# Side-chain substitutions in a minibinder against a DUF2249 domain-containing protein

The starting design is a 94-residue minibinder that rests its first and third helices against a bacterial DUF2249 domain-containing protein. All structures and binding effects described here are computed, not measured in a laboratory.

Target sequence: MNFQKPTGAIYDVRRLPSERKQSAVLSMFDGLRPSQTFTVVLDFDPDKLKRQFEAFFAGEHIWVCLKPGPPEWLIEIARPQSAR

Starting binder: MLAVWEVFAAEMIVIEALKKAGASEKTLNEVRKEFFRKALKTVVEIARRDRSKRTIEKLKNIAAYLMENYGRELGDEFGDSKPKEAEEVKKILN

In silico complex, binder last:
């Protein structure tokens, strides 16, 4: 088993204004189709964002920490394959 | 239809704009309270349109998050009184 590498597109939100970073991640997830994945590069502790995913998208998302921070986190976020 | 997470996204944008305009902490807290009420109202609106067990269970998770997040951010700003929207959510999800 290899080192955890990103398997989808990589999006770096570090250059976004602080007030848009979390919503950008949520928006990207909202636009995913089943089985799609992306990886985000964060410069903030993702705990609050992870809790938001658990609240809003329980059973509808996959969250994998590929690289823990600080100073940067790489998080793989995916929509699981549709049961239908 | 407006998703609950979109209410949080809008709040972050409005709060940052108000901070840049020099708004007082009192003003910022009043705005945070209004967005909290809007988020709760959004839960009620969704619950009225979709009574499926799956949706109601998701809305219960969202409501619990809203109550926890709001308490952490605003603390004692409401004192002993709760917004009417919180009672409405409690009723429609039970």
């Amino acid at each position: 088993m290899n080192f955890q590498k990103p398997t989808g597109a990589i999006y770096d939100v570090r250059r976004l204004p602080s007030e848009r970073k979390q919503s950008a991640v949520l928006s990207m997830f909202d636009g995913l189709r089943p089985s799609q994945t992306f990886t985000v590069v964060l410069d903030f502790d993702p705990d609050k964002l992870k809790r938001q995913f658990e609240a809003f998208f329980a059973g509808e998302h996959i969250w994998v920490c590929l690289k823990p921070g600080p100073p940067e986190w790489l998080i793989e976020i995916a929509r699981p394959q549709s049961a239908r | 239809m407006l998703a609950v997470w979109e209410v949080f996204a809008a709040e972050m944008i409005v709060i940052e704009a108000l901070k840049k305009a020099g708004a007082s902490e009192k003003t910022l807290n009043e705005v945070r309270k209004e967005f909290f009420r809007k988020a709760l109202k959004t839960v009620v609106e969704i619950a009225r349109r979709d009574r499926s067990k799956r949706t109601i269970e998701k809305l219960k998770n969202i409501a619990a998050y809203l109550m926890e997040n709001y308490g952490r951010e605003l603390g004692d700003e409401f004192g002993d009184s709760k917004p009417k929207e919180a009672e409405e959510v409690k009723k429609i999800l039970n």

The binder's Val4, Trp5, Phe8, Ile62 and Tyr65 gather around target Phe56. Further out, binder Met12 and Glu16 lie against target Glu19, while binder Lys58 and Glu73 form salt bridges with target Glu60 and Lys48, respectively.

Each mutant is made from, and compared with, the incumbent, the best design so far. Residues belong to the binder unless assigned to the target.

## 1. Positions 12, 16 and 61

With methionine 12, glutamate 16 and asparagine 61 all changed to aspartate, computed binding goes down. The first two originally meet target Glu19, and Asn61 grazes target Ala55 and Ala58. The mutant has no reliable pose, and no single substitution can be blamed.

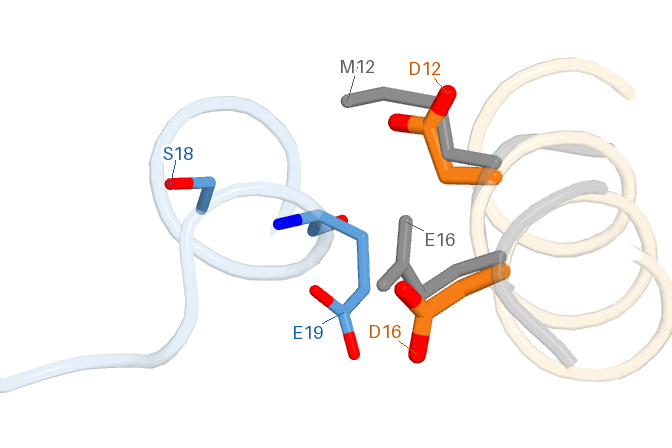
Methionine 12 and glutamate 16 to aspartate, overlaid on the incumbent's pose near target Glu19, with old side chains gray, new ones orange and target residues blue. These views use one predicted model apiece and draw its polar contacts as dashes; the text counts only contacts that most of the models share.

## 2. Position 72

Arginine 72 to proline sends computed binding down. Arg72 has no lasting target contact here, so the mutant's uncertain placement probably reflects proline disrupting the third helix.

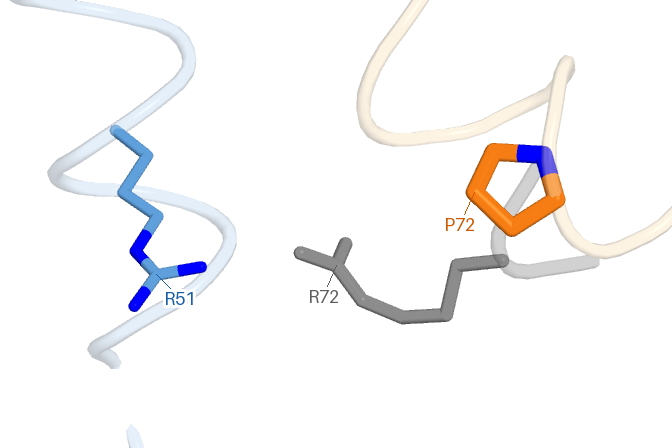
Arginine 72 to proline, overlaid on the incumbent's pose near target Arg51.

## 3. Positions 13 and 62

Isoleucine 13 to arginine and isoleucine 62 to tyrosine together lower computed binding. Ile13 brushes target Glu19 and Arg20, and Ile62 rests on target Phe56. Tyrosine may crowd that ring, though no dependable pose confirms this.

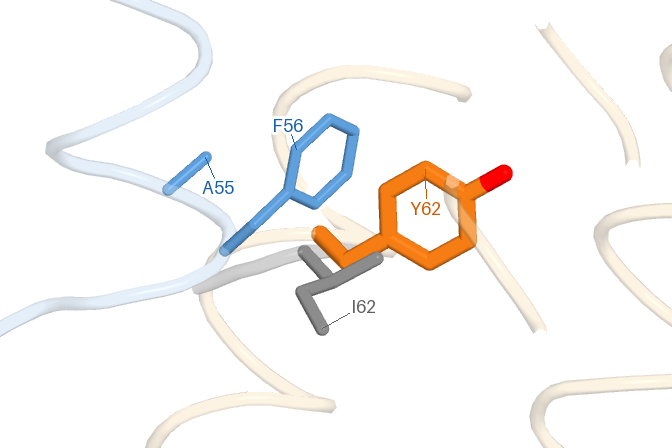
Isoleucine 62 to tyrosine, overlaid near target Ala55 and Phe56.

## 4. Position 12

With methionine 12 to aspartate alone, computed binding goes up, and this mutant becomes the incumbent. Asp12 lies against target Glu19 as methionine does, while Tyr65 loses contact with target Phe56. These contacts do not explain the gain. The result does implicate position 16, position 61 or both in the first mutant's decline.

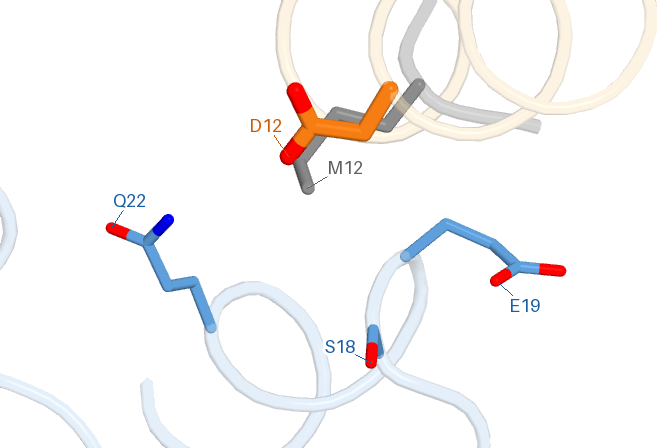
Methionine 12 to aspartate beside target Ser18, Glu19 and Gln22.

## 5. Positions 5 and 12

Tryptophan 5 to glutamine, with aspartate 12 to glutamate, takes computed binding far down. Trp5 spans target Leu26, Ser27, Asp30 and Phe56, a surface glutamine probably covers poorly. Lengthening the acid beside target Glu19 may also contribute to the unresolved pose.

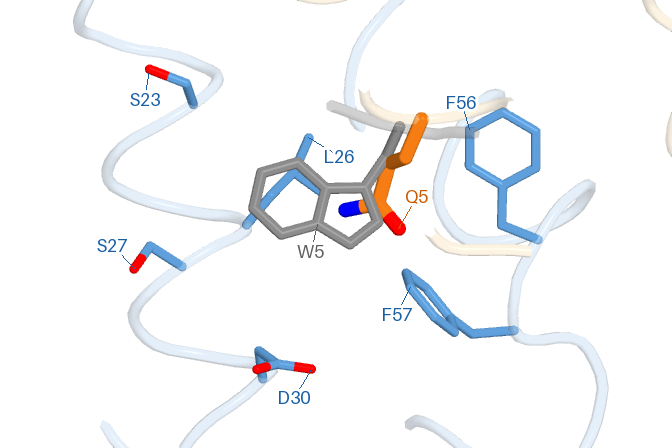
Tryptophan 5 to glutamine among target Leu26, Ser27, Asp30 and Phe56.

## 6. Positions 5 and 8

After tryptophan 5 to phenylalanine and phenylalanine 8 to leucine, computed binding goes down. Phe5 keeps target Leu26 and Phe56 but trades Ser27 and Asp30 for Gln52 and Phe57. Leu8 still meets target Phe56. Tyr65 regains that ring and hydrogen-bonds to target Gln52, while Asp12 leaves target Glu19. The shorter reach of Phe5 may account for the decline.

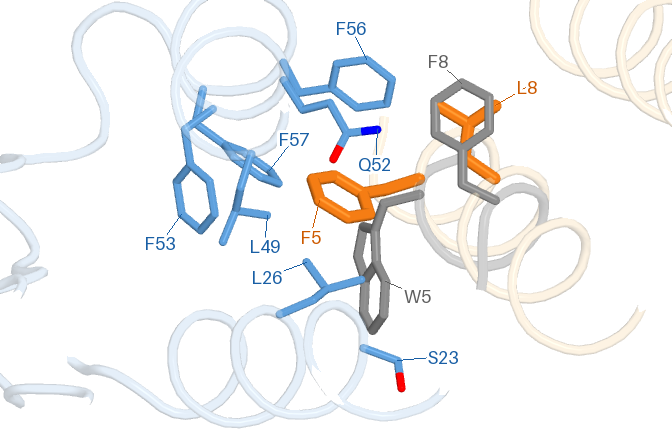
Tryptophan 5 to phenylalanine and phenylalanine 8 to leucine near target Leu26, Gln52 and Phe56.

## 7. Positions 8 and 58

Phenylalanine 8 to alanine and lysine 58 to valine drive computed binding sharply down, leaving no credible pose. Alanine probably falls short of target Phe56, and valine cannot replace the salt bridge to target Glu60.

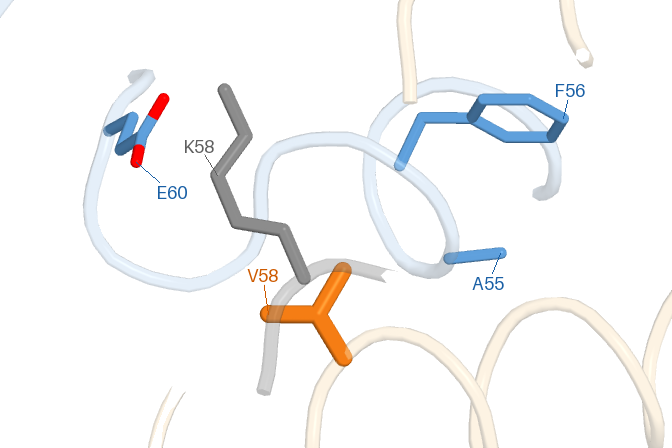
Lysine 58 to valine near target Phe56 and Glu60.

## 8. Positions 16, 20 and 62

This mutant combines glutamate 16 to histidine, lysine 20 to tyrosine and isoleucine 62 to tryptophan, and computed binding goes far down. Glu16 sits against the like-charged target Glu19, which Lys20 only skims. Crowding of target Phe56 by Trp62 may outweigh any relief of repulsion, but the new arrangement is uncertain.

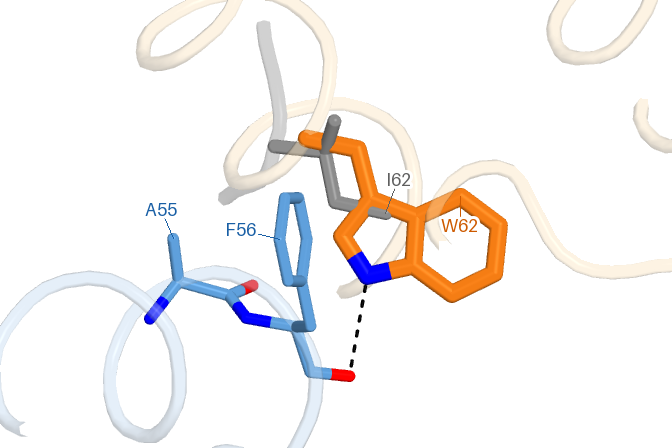
Isoleucine 62 to tryptophan beside target Ala55 and Phe56.

## 9. Position 5

Tryptophan 5 to histidine by itself brings computed binding down steeply, and the binder cannot be reliably placed. The smaller, more polar ring presumably cannot reproduce tryptophan's packing across target Leu26 and Phe56.

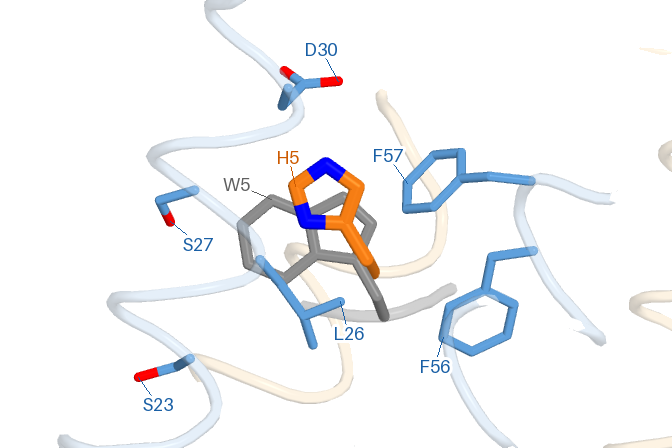
Tryptophan 5 to histidine among target Leu26, Asp30 and Phe56.

## 10. Position 72

Arginine 72 to tryptophan leaves computed binding essentially unchanged, and the incumbent stays. Its Arg72 lies near the like-charged target Arg51. Tryptophan removes that pairing but finds no stable contact, suggesting a peripheral position.

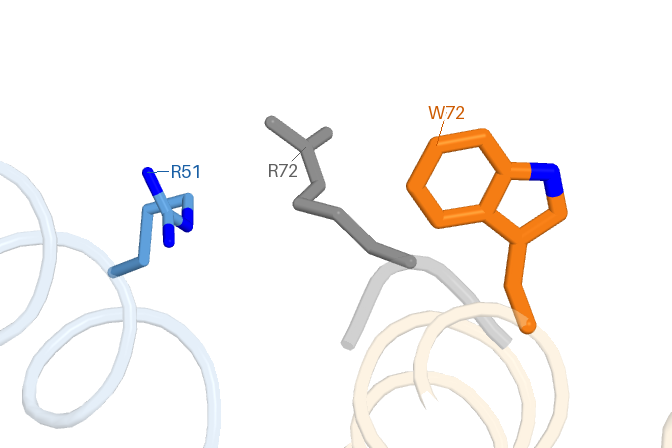
Arginine 72 to tryptophan near target Arg51.

## 11. Positions 8 and 54

With phenylalanine 8 to tryptophan and arginine 54 to proline, computed binding goes down heavily and the pose becomes doubtful. The larger ring may not fit against target Phe56, while proline forfeits a salt bridge to target Glu60 and may distort the helix.

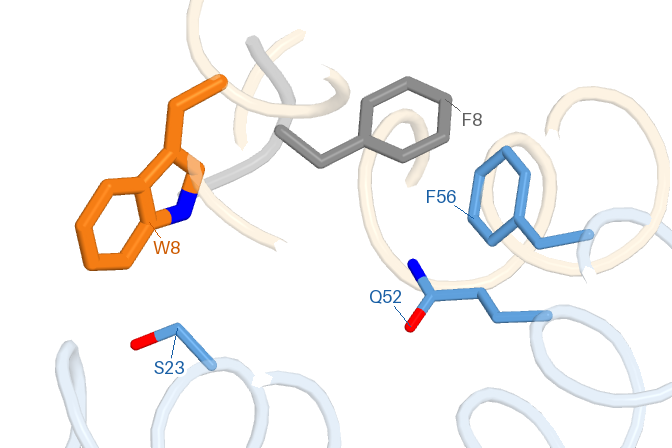
Phenylalanine 8 to tryptophan, overlaid near target Ser23, Gln52 and Phe56.

## 12. Position 13

Isoleucine 13 to asparagine sends computed binding far down, with no well-defined complex. In the incumbent, Ile13 leans on target Arg20. Asparagine, polar and less suited to helices, may weaken both that contact and the helix presenting it.

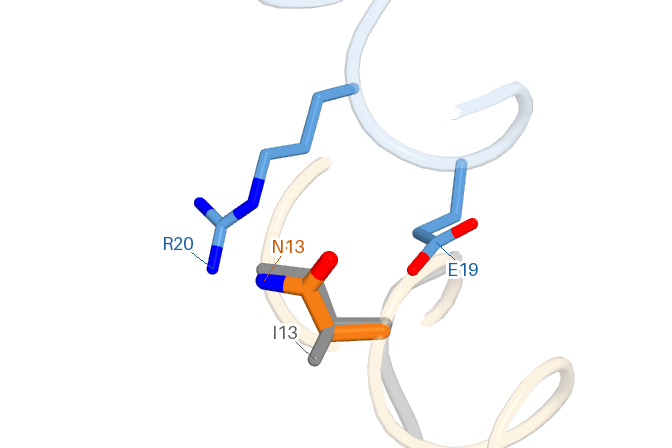
Isoleucine 13 to asparagine, overlaid near target Glu19 and Arg20.

## 13. Positions 5 and 72

Tryptophan 5 to arginine and arginine 72 to isoleucine move computed binding up, and both are carried forward. Arg5 gives up target Leu26 and Ser27 but keeps Phe56 and forms a salt bridge with target Asp30. Ile72 only grazes target Arg51, removing a like-charge pairing.

Elsewhere, Ile13 gains target Glu19, Asn61 settles against target Ala55, and Lys58 hydrogen-bonds to the backbone of target Phe56. Better charge matching is a plausible cause, though neither substitution is isolated.

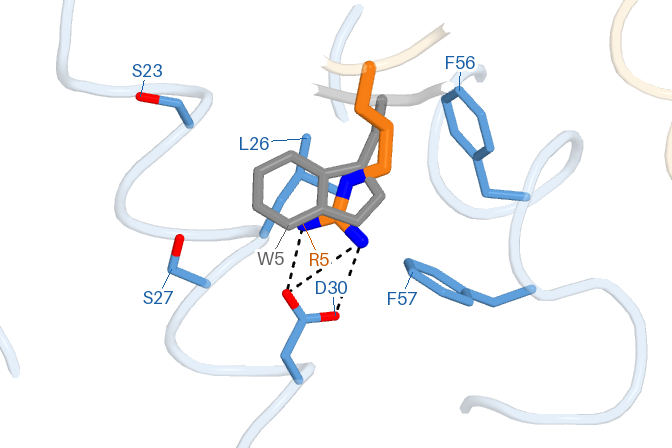
Tryptophan 5 to arginine among target Leu26, Asp30 and Phe56.

## 14. Positions 5, 20 and 54

Combining arginine 5 to histidine, lysine 20 to serine and arginine 54 to glutamate takes computed binding far down and leaves the pose unsettled. Lys20 has no persistent contact to lose. His5 probably cannot bridge to target Asp30, and Glu54 would repel target Glu60, which Arg54 attracts.

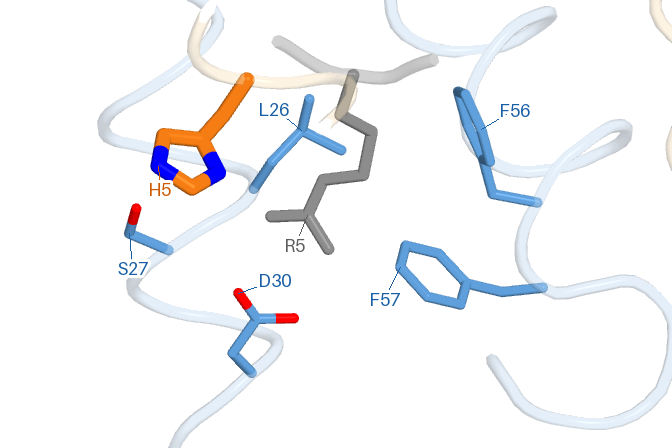
Arginine 5 to histidine, overlaid near target Asp30 and Phe56.

## 15. Positions 4, 54 and 73

With valine 4 to leucine, arginine 54 to tyrosine and glutamate 73 to glutamine, computed binding goes sharply down. The mutant adds bulk beside target Phe56 and removes the charges paired with target Glu60 and Lys48. No trustworthy pose emerges, and any of these changes could be responsible.

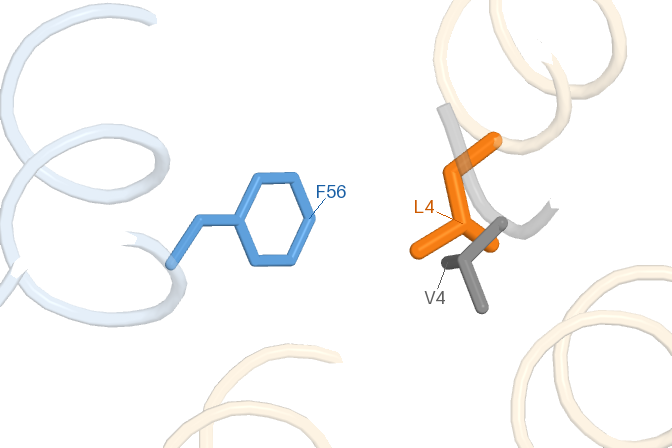
Valine 4 to leucine beside target Phe56.

## 16. Positions 8, 58 and 68

Phenylalanine 8 to tyrosine, lysine 58 to arginine and glutamate 68 to aspartate push computed binding far down. Phe8 and Lys58 both engage target Phe56, Lys58 also pairs with target Glu60, and Glu68 scarcely reaches target Arg51. Losing a clear pose to such conservative changes suggests that shape matters as well as chemical class.

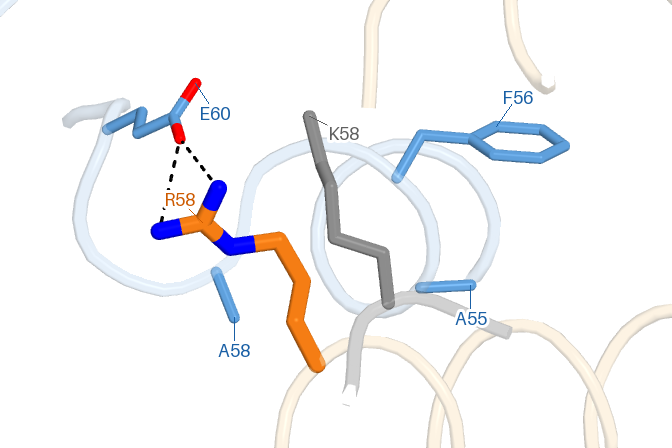
Lysine 58 to arginine near target Phe56 and Glu60.

## 17. Positions 5, 8 and 69

With arginine 5 to tryptophan, phenylalanine 8 to leucine and asparagine 69 to glutamate, computed binding goes up, giving a new incumbent. Trp5 exchanges the salt bridge for packing across target Leu26, Ser27, Asp30 and Phe56, and Leu8 maintains contact with that ring. Glu69 turns a hydrogen bond with target Arg51 into a salt bridge, a plausible contributor that is not tested alone.

Tyr65 regains target Phe56, and Ile13 shifts from target Glu19 to Arg20. Lys58 loses its backbone hydrogen bond, and Ile62 leaves target Ala55.

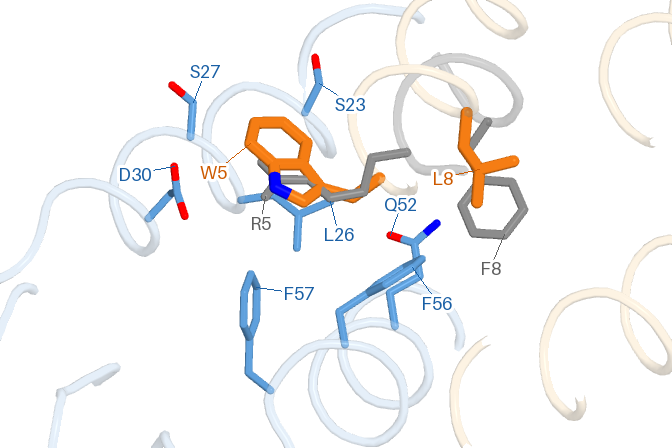
Arginine 5 to tryptophan and phenylalanine 8 to leucine near target Leu26, Asp30 and Phe56.

## 18. Positions 54 and 58

Arginine 54 to valine and lysine 58 to glutamate bring computed binding down steeply. Both original residues form salt bridges with target Glu60. Removing one charge and reversing the other probably turns attraction into repulsion, and no convincing pose remains.

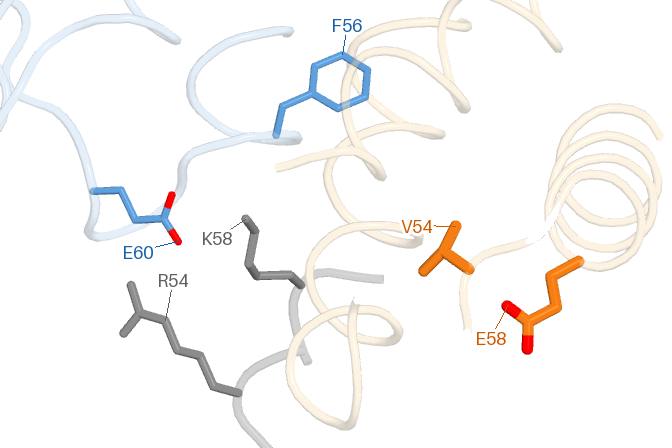
Arginine 54 to valine and lysine 58 to glutamate, overlaid near target Phe56 and Glu60.

## What the predictions favor

Mutant 17 is the best design, with computed binding far above the start. It differs from the starting design at Leu8, Asp12, Glu69 and Ile72.

Final binder: MLAVWEVLAAEDIVIEALKKAGASEKTLNEVRKEFFRKALKTVVEIARRDRSKRTIEKLKNIAAYLMEEYGIELGDEFGDSKPKEAEEVKKILN

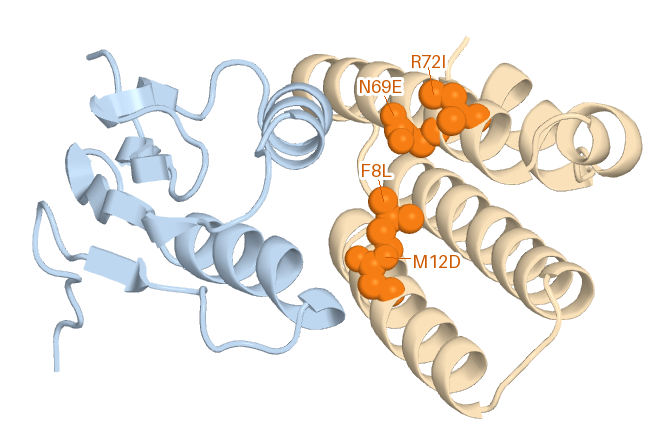
The final complex, with the target pale blue, the binder pale orange and side chains differing from the start as orange spheres.

The predictions favor a close-fitting, largely nonpolar cluster around target Phe56, built from Val4, Trp5, Leu8, Ile62 and Tyr65, with Tyr65 also hydrogen-bonding to target Gln52. Position 5 appears to need a side chain that reaches from target Phe56 to Asp30, as tryptophan and arginine do. Position 8 accommodates leucine or phenylalanine.

Around this cluster, the favored design matches charges, with Arg54 and Lys58 at target Glu60 and Glu69 at target Arg51. Isoleucine suits position 13 beside target Arg20, and aspartate is preferred to methionine at 12 for reasons the contacts leave open.

The clearest choices to avoid are histidine at 5, asparagine at 13 and proline at 72, each of which lowers computed binding alone. Larger rings at 8 or 62 and loss of positive charge at 54 or 58 also appear unfavorable, although that evidence comes only from combined substitutions.